# Recognizing the Helical Face of a Chorismate Mutase

A binder for this site on *Pseudomonas* chorismate mutase had to reconcile different kinds of chemistry. Aromatic and aliphatic side chains lay among charged groups and exposed backbone, so covering the oily patches risked taking water from polar atoms that would then need new partners.

Target sequence: MHPFIPALLLSLGVSACTAASKPATPLDTLLDSVERRLALADGVALLKWDQNMPVQAVARERQILDRVAEAAADHHLEPRRATGFFADQIEASKLVQYALLNRWQLKQQAPDTPRLDLKTALRPQLDALQHQLLIDLQRFDRERPADCARALANAIVERARDPLHELALQRATGRLCEAL

Starting sequence of the 70-residue minibinder: MTDEEIEIALVRIIEKLHRLLRILQIAAEDGDDSETLKRLIRIVRKQLEKAEKFFFQFMESINKGNSKVN

This is the structural model for those sequences.
């Protein structure tokens, strides 16, 4: 009489659910461009640090918004939609600049990184991103998700690296989900 | 509080107001059509505007004390 010894088979089904790469949504494309513009705030802050310049540039900010309003029709955007969104980009960039300048003041030192030239590097990149942001905003508005605020909240949580970056993303999208 | 501690507190307050605004907007997307919710959204937006204005004024006041005057 041989007692049967049950072999315990642990079938560890390793469900490696490799998440299939999904195409970028219009929201993801827009937020990528928003983040690229915010990334230029570091270079702008370094120049303002070196030259002891104020963050607020009221005349230039107005010129930017006037150009955005003039360009809105070419992108099939209402001028107020385009300028409201771009005002949010400007204010988000200023939040980052103030925080960086204050941090460097407290340390009595800014990073020793290569400076980008304002006329030949920073402004051309800012101008290109202005154009791209209007393209991306128009596409987002055309293909707008039904639950815009929920989609945006989830995207910001996923993207945020730290509290300042989260605040900048929140500010940059402050009017994004308003009714059209 | 130090200037750094004040800055951190202001960033956190403004961040929380933004998160509150998103919660209210999600409630509207989920079907809340009340005038009470619409008024709360407007109130929170106004509080964000005020808090941001104070933040910029505070940060600018700190920066004025660190002039590189030769």
């Amino acid at each position: 009489m041989h007692p049967f010894i049950p072999a315990l088979l642990l079938s560890l089904g390793v469900s490696a659910c490799t998440a299939a790469s999904k195409p970028a949504t219009p929201l993801d494309t827009l937020l990528d461009s928003v983040e690229r513009r915010l990334a230029l705030a570091d270079g702008v802050a370094l120049l303002k640090w070196d030259q002891n310049m104020p963050v607020q540039a009221v005349a230039r900010e107005r010129q930017i918004l006037d150009r955005v309003a003039e360009a809105a029709a070419d992108h099939h955007l209402e001028p107020r939609r385009a300028t409201g969104f771009f005002a949010d980009q400007i204010e988000a960039s200023k939040l980052v600049q103030y925080a960086l300048l204050n941090r460097w003041q407290l340390k009595q030192q800014a990073p020793d990184t290569p400076r980008l030239d304002l006329k030949t590097a920073l402004r051309p990149q800012l101008d290109a991103l202005q154009h791209q942001l209007l393209i991306d905003l128009q596409r987002f508005d055309r293909e707008r998700p039904a639950d815009c605020a929920r989609a945006l909240a989830n995207a910001i949580v996923e993207r945020a690296r730290d509290p300042l970056h989260e605040l900048a993303l929140q500010r940059a999208t402050g009017r994004l989900c308003e009714a059209l | 509080m130090t200037d750094e501690e004040i800055e951190i507190a202001l960033v956190r307050i403004i961040e929380k107001l933004h998160r509150l605004l998103r919660i209210l907007q999600i409630a509207a997307e989920d079907g809340d059509d009340s005038e009470t919710l619409k008024r709360l959204i407007r109130i929170v937006r106004k509080q964000l505007e005020k808090a941001e204005k104070f933040f910029f004024q505070f940060m600018e006041s700190i920066n004025k004390g660190n002039s590189k005057v030769n």

All structures and outcomes described here were computed from models of the interface, and none was measured.

In the starting model, the binder's first helix ran past target Leu167 and Glu166 toward Ala149, while its second helix lay across target Leu95, Tyr98 and Asn102 and led into a loop. Each design made one swap in the template, the best binder up to that point.

## The first helix beside target Ala149

After Gln25Val, the binder was predicted to hold the target more loosely than the template did. The glutamine had only grazed target Ala149, and valine settled against it, but binder His18, Arg22 and Arg45 lost contacts with target Arg171, Leu152 and Gly174, respectively. A side chain branched at its β-carbon may have suited the helix poorly.

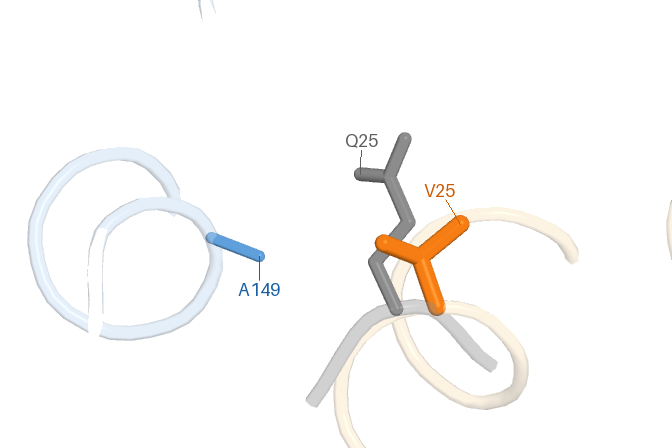
Gln25Val beside target Ala149, with the old side chain in gray, the new one in orange and the target residue in blue. In every panel, a dashed line is a polar contact in that particular model; only those that persist from model to model count as bonds in the text.

Gln25Asn was computed to be strongly unfavorable for binding. Asparagine also merely brushed target Ala149. Binder Arg22 gained a salt bridge to target Glu166, but packing was lost at target Leu152, Leu167 and Glu178. Asparagine, like valine, favors a helix less than glutamine does, which suggested a structural role for this position.

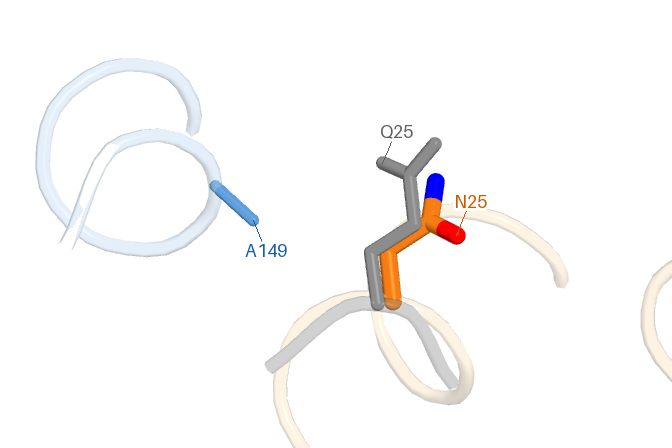
Gln25Asn beside target Ala149.

## The second helix across target Tyr98

After Met59Leu, the predicted affinity was much lower. Methionine had rested against target Tyr98 and Asn102, and its flexible, unbranched chain may have fitted where a forked one could not. The variant could not be placed reliably on the target, so that explanation remained a conjecture.

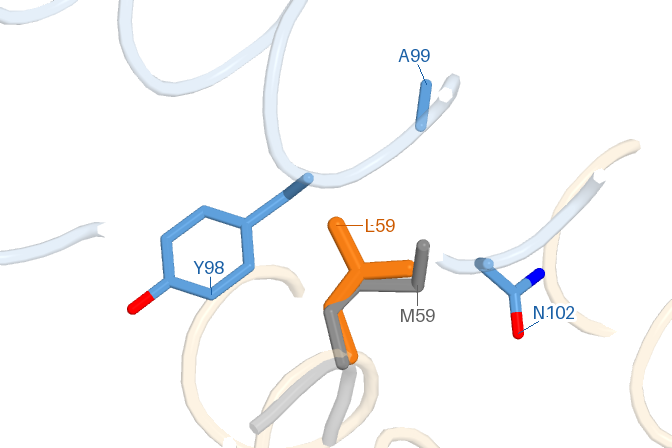
Met59Leu with target Tyr98, Ala99 and Asn102.

With Phe56Gln, the modelled complex seemed far more loosely bound. The phenyl ring had covered target Lys94, Leu95 and Tyr98, whose hydrocarbon portions offered a broad nonpolar surface. A smaller, polar amide was presumably a poor substitute, although here too no dependable binding geometry emerged.

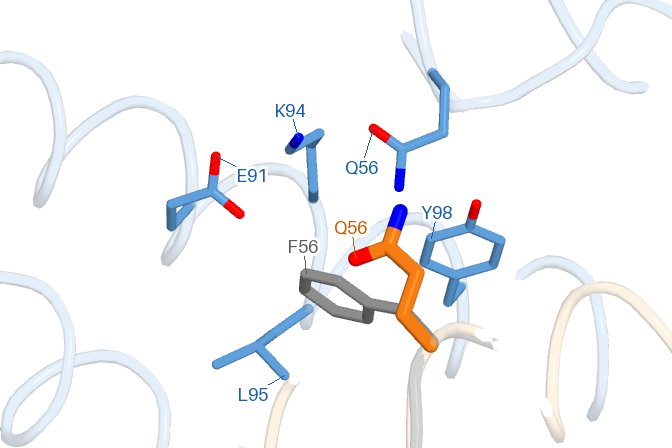
Phe56Gln, with the variant laid onto the template's pose, near target Lys94, Leu95 and Tyr98.

## The target helix beginning at Cys148

The computed verdict on Glu29Asp was a large loss. From the binder's first helix, glutamate had hydrogen-bonded to the backbone of target Cys148, Ala149 and Arg150. The first turn of a helix exposes amide NH groups, which are natural partners for a carboxylate. Aspartate kept the bonds to Cys148 and Ala149 but missed Arg150 and packed less extensively, suggesting that the charge needed glutamate's extra methylene to reach its place.

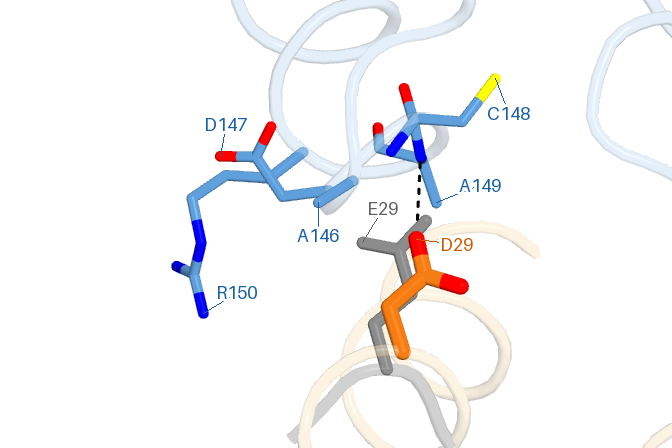
Glu29Asp with target Asp147, Cys148, Ala149 and Arg150.

Against the template, Arg22Thr likely tied in predicted binding. Arginine, on the first helix, had leaned on target Leu152 and hydrogen-bonded to Thr173, whereas threonine scarcely reached target Ala153. The contacts did not explain why so much could be given up without cost. The starting binder remained the template.

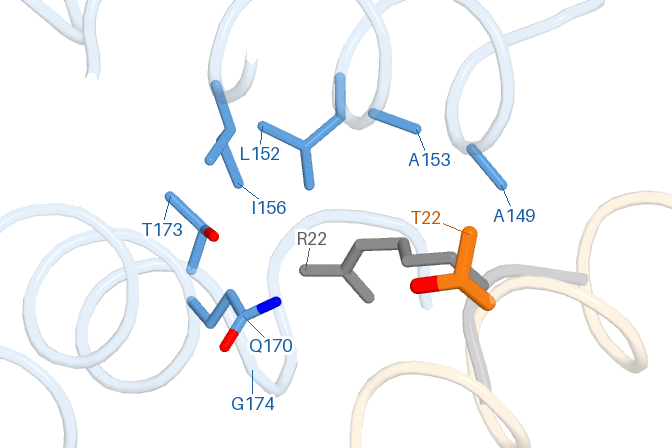
Arg22Thr with target Leu152, Ala153 and Thr173.

## The surfaces around target Trp49 and Leu167

After Asn63Trp, the binder was expected to grip the target more tightly than the template did. In the loop after the second helix, asparagine had made only glancing contacts. Tryptophan lay against target Trp49, Asn52, Pro54, Leu101 and Gln105 and hydrogen-bonded to the backbone of Met53. An indole offers both a wide nonpolar face and an NH donor, which probably suited this mixed surface. Binder Glu60 also gained contacts with target Pro54 and Val55, although binder Val11 and Ile14 eased away from target Leu167. This design became the template.

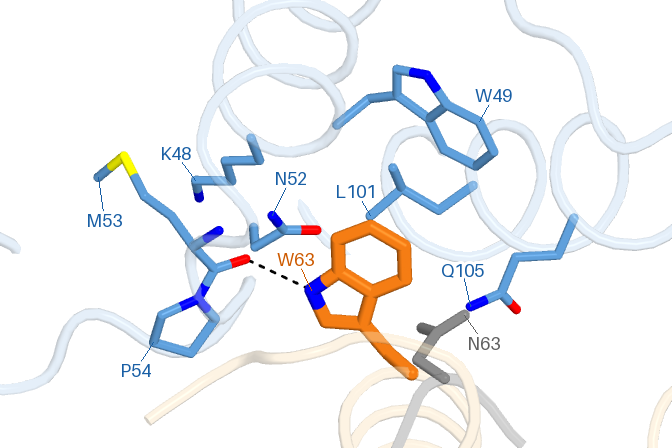
Asn63Trp among target Trp49, Asn52, Met53, Pro54, Leu101 and Gln105.

Ile14Leu was predicted to be favorable for binding. Isoleucine now only skimmed target Leu167, and leucine restored packing there. Along the same face of the first helix, binder Val11 regained target Leu167, and both Val11 and Glu15 met target Pro163. Moving the branch one carbon outward may have let the helix seat better, outweighing losses such as the hydrogen bond from binder Glu7 to target Asn102. Leu14 joined Trp63 in the template.

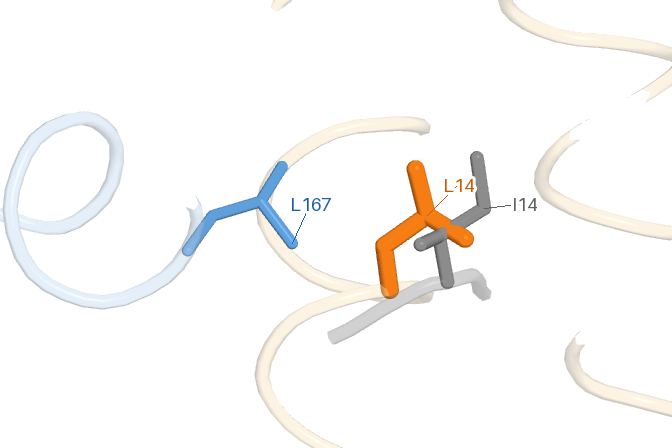
Ile14Leu beside target Leu167.

## The patch around target Ala149 and Leu152

After Arg22Leu, the computed affinity was much lower. In this template, arginine lay along target Ala149, Leu152 and Ala153 and hydrogen-bonded to Gln170. Leucine preserved the packing but not the bond, and distant contacts with target Gln56, Asn102 and Gln105 also disappeared. Because threonine had been tolerated in the starting binder, a simple need for arginine could not explain both results; the changed template may have mattered.

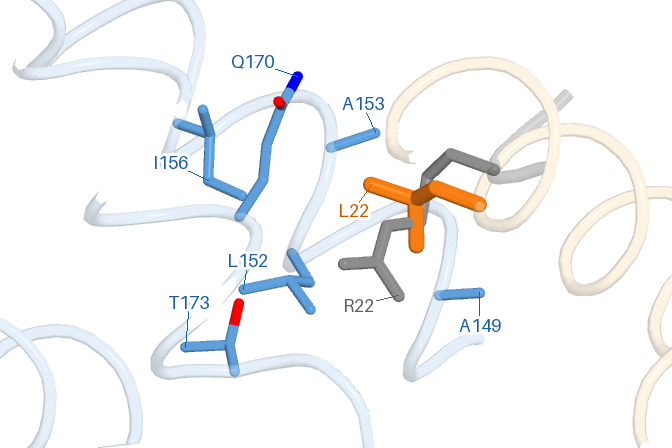
Arg22Leu with target Ala149, Leu152, Ala153 and Gln170.

With Gln25Ile, the predicted complex seemed more loosely bound. Isoleucine made fuller contact with target Ala149 than glutamine had, but binder Arg22 lost its packing against target Ala149 and Leu152. As with valine, a β-branched residue appeared to buy a local contact at its neighbors' expense, and gains farther away did not compensate.

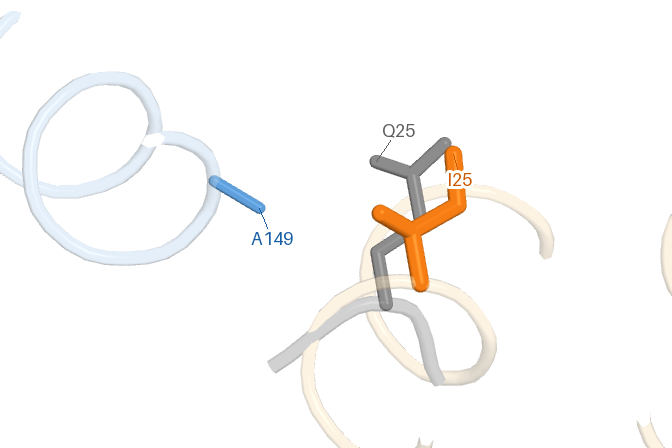
Gln25Ile beside target Ala149.

## The binder's carboxylates

Glu52Lys registered as a loss in predicted binding. This second-helix glutamate had formed a salt bridge with target Arg171 while lying close to the like charge of target Glu91. Lysine still touched Arg171, but now brought positive charges together. Pairing with the arginine apparently mattered more than avoiding the nearby acid.

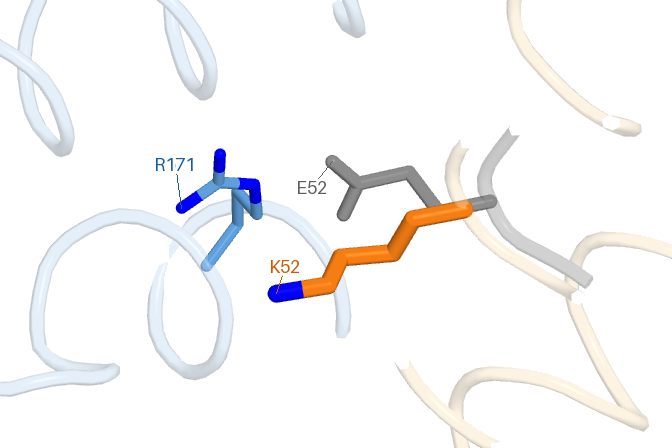
Glu52Lys beside target Arg171.

Against the template, Glu60Pro likely lost by a wide margin in modelled binding. Glutamate had hydrogen-bonded to target Gln56 and Tyr98 and rested on the tyrosine, whereas proline met target Gln105 instead. Proline lacks a backbone NH and may have distorted the second helix. Consistent with a shifted binder, even the distant Glu29 lost its bond to target Arg150.

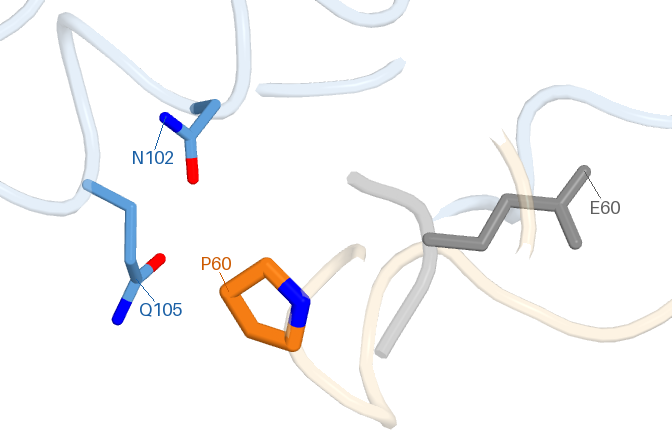
Glu60Pro, with the old binder laid onto the new pose, near target Asn102 and Gln105.

After Glu29Met, the binder was predicted to hold on far more loosely than the template did. Methionine hardly met target Ala146 and Asp147, and the hydrogen bonds to the backbone of target Cys148, Ala149 and Arg150 were gone. Taken with the aspartate design, this implied that the site required both a carboxylate and enough length to deliver it.

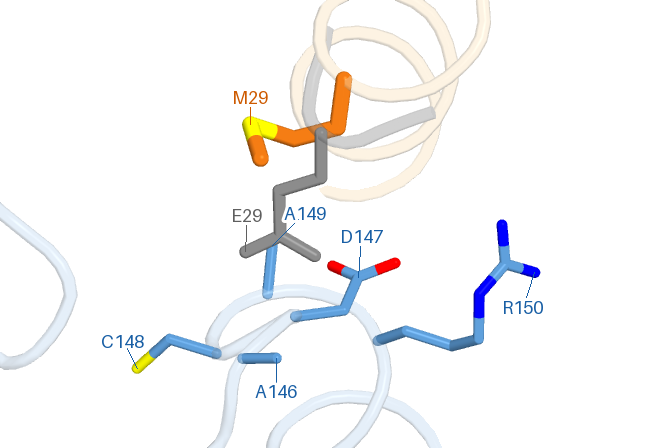
Glu29Met with target Ala146 through Arg150.

## The neighborhoods of target Asn102 and Glu166

Ile62Leu was computed to be neutral for binding. At the end of the second helix, either isomer lay against target Asn102 and hydrogen-bonded through its backbone to target Gln105. Neither interaction seemed sensitive to where the side chain branched, and the template kept isoleucine.

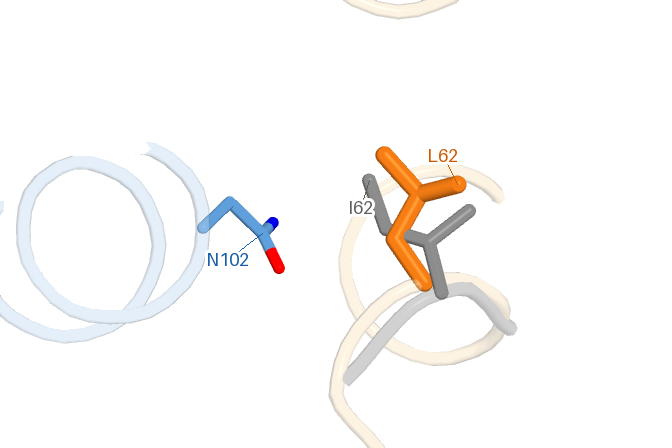
Ile62Leu beside target Asn102.

After Glu15Val, the predicted affinity was higher. The first-helix glutamate had touched target Pro163 and Glu166, placing one negative charge beside another. Valine retained contact with Glu166 and also reached target Leu167. Relief of repulsion and added nonpolar contact probably both helped, although this swap could not separate them. Binder Glu60 and Asn66 gave up hydrogen bonds to target Gln56 and Tyr98, respectively. Val15 was carried into the template.

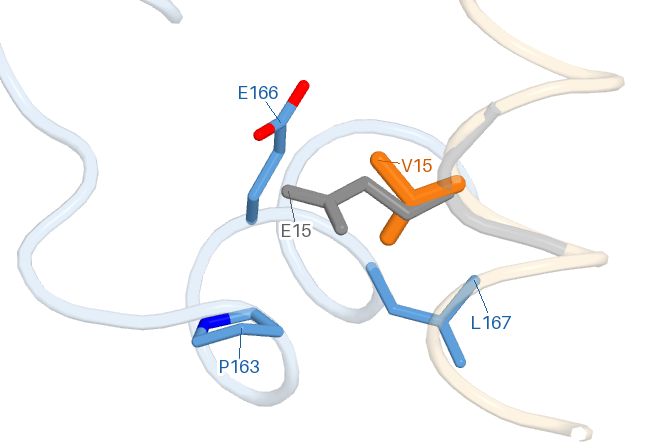
Glu15Val with target Pro163, Glu166 and Leu167.

With Asp3Ser, the modelled complex seemed about as tightly bound as before. Near the start of the first helix, aspartate had no consistent partner, while serine hydrogen-bonded to target Asn102 through both side chain and backbone. Such bonds at an interface's edge may do little more than replace bonds to water. The swap was not kept.

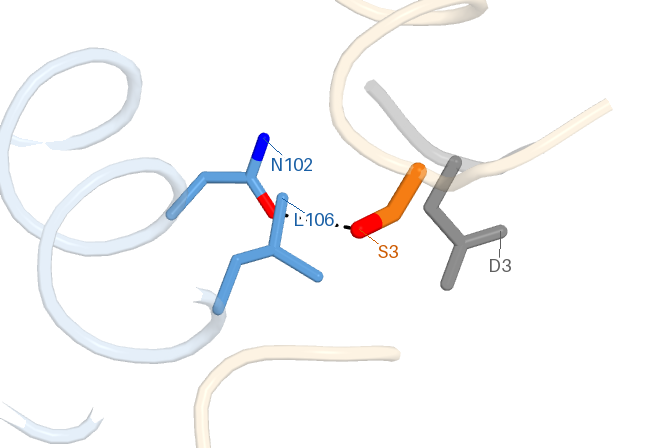
Asp3Ser with target Asn102 and Leu106.

The predicted verdict on Glu60Asp was neutral. Both acids hydrogen-bonded to target Tyr98 and rested against it, although binder Ile62 lost its packing with target Asn102 after the swap. Unlike position 29, this position could apparently reach its partner with a shorter chain. The template retained glutamate.

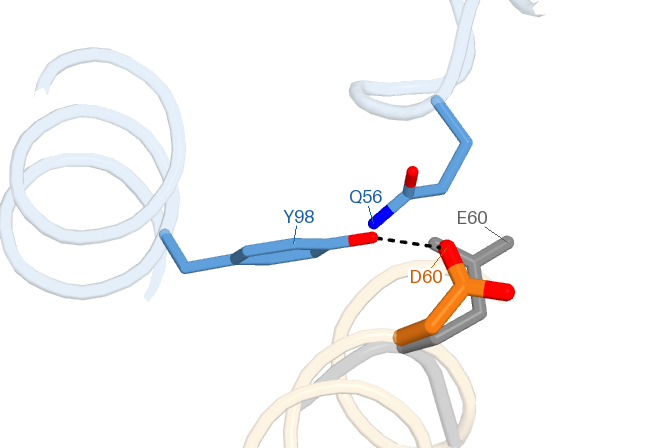
Glu60Asp with target Gln56 and Tyr98.

## The interface as a whole

The best design combined Asn63Trp, Ile14Leu and Glu15Val. It was predicted to bind far better than the starting binder, and its interface was modelled with confidence.

Final sequence: MTDEEIEIALVRILVKLHRLLRILQIAAEDGDDSETLKRLIRIVRKQLEKAEKFFFQFMESIWKGNSKVN

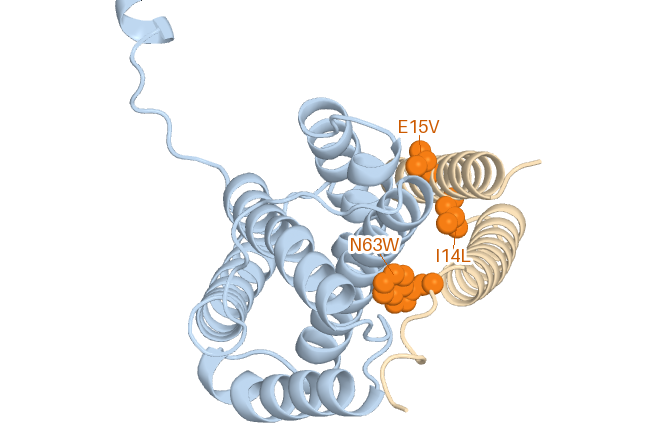
The whole final complex, with the target in pale blue, the binder in pale orange and the changed side chains Leu14, Val15 and Trp63 as orange spheres.

The predictions favored nonpolar contact in several regions: binder Trp63 against target Trp49 and Leu101, binder Leu14 and Val15 around target Leu167, and an aromatic Phe56 and flexible Met59 over target Tyr98. They also favored well-placed acids, with binder Glu29 reaching the backbone at the start of a target helix and binder Glu52 pairing with target Arg171. Binder position 60 accepted either acid, position 62 isoleucine or leucine, and position 3 aspartate or serine.

The same predictions argued against placing like charges beside target Glu166 or Arg171. Within the binder, they disfavored a shorter or uncharged side chain at 29, proline at 60, leucine at 22 or 59, and glutamine at 56. They also disfavored valine, isoleucine and asparagine at 25, where glutamine hardly met the target but may have supported the helix that did.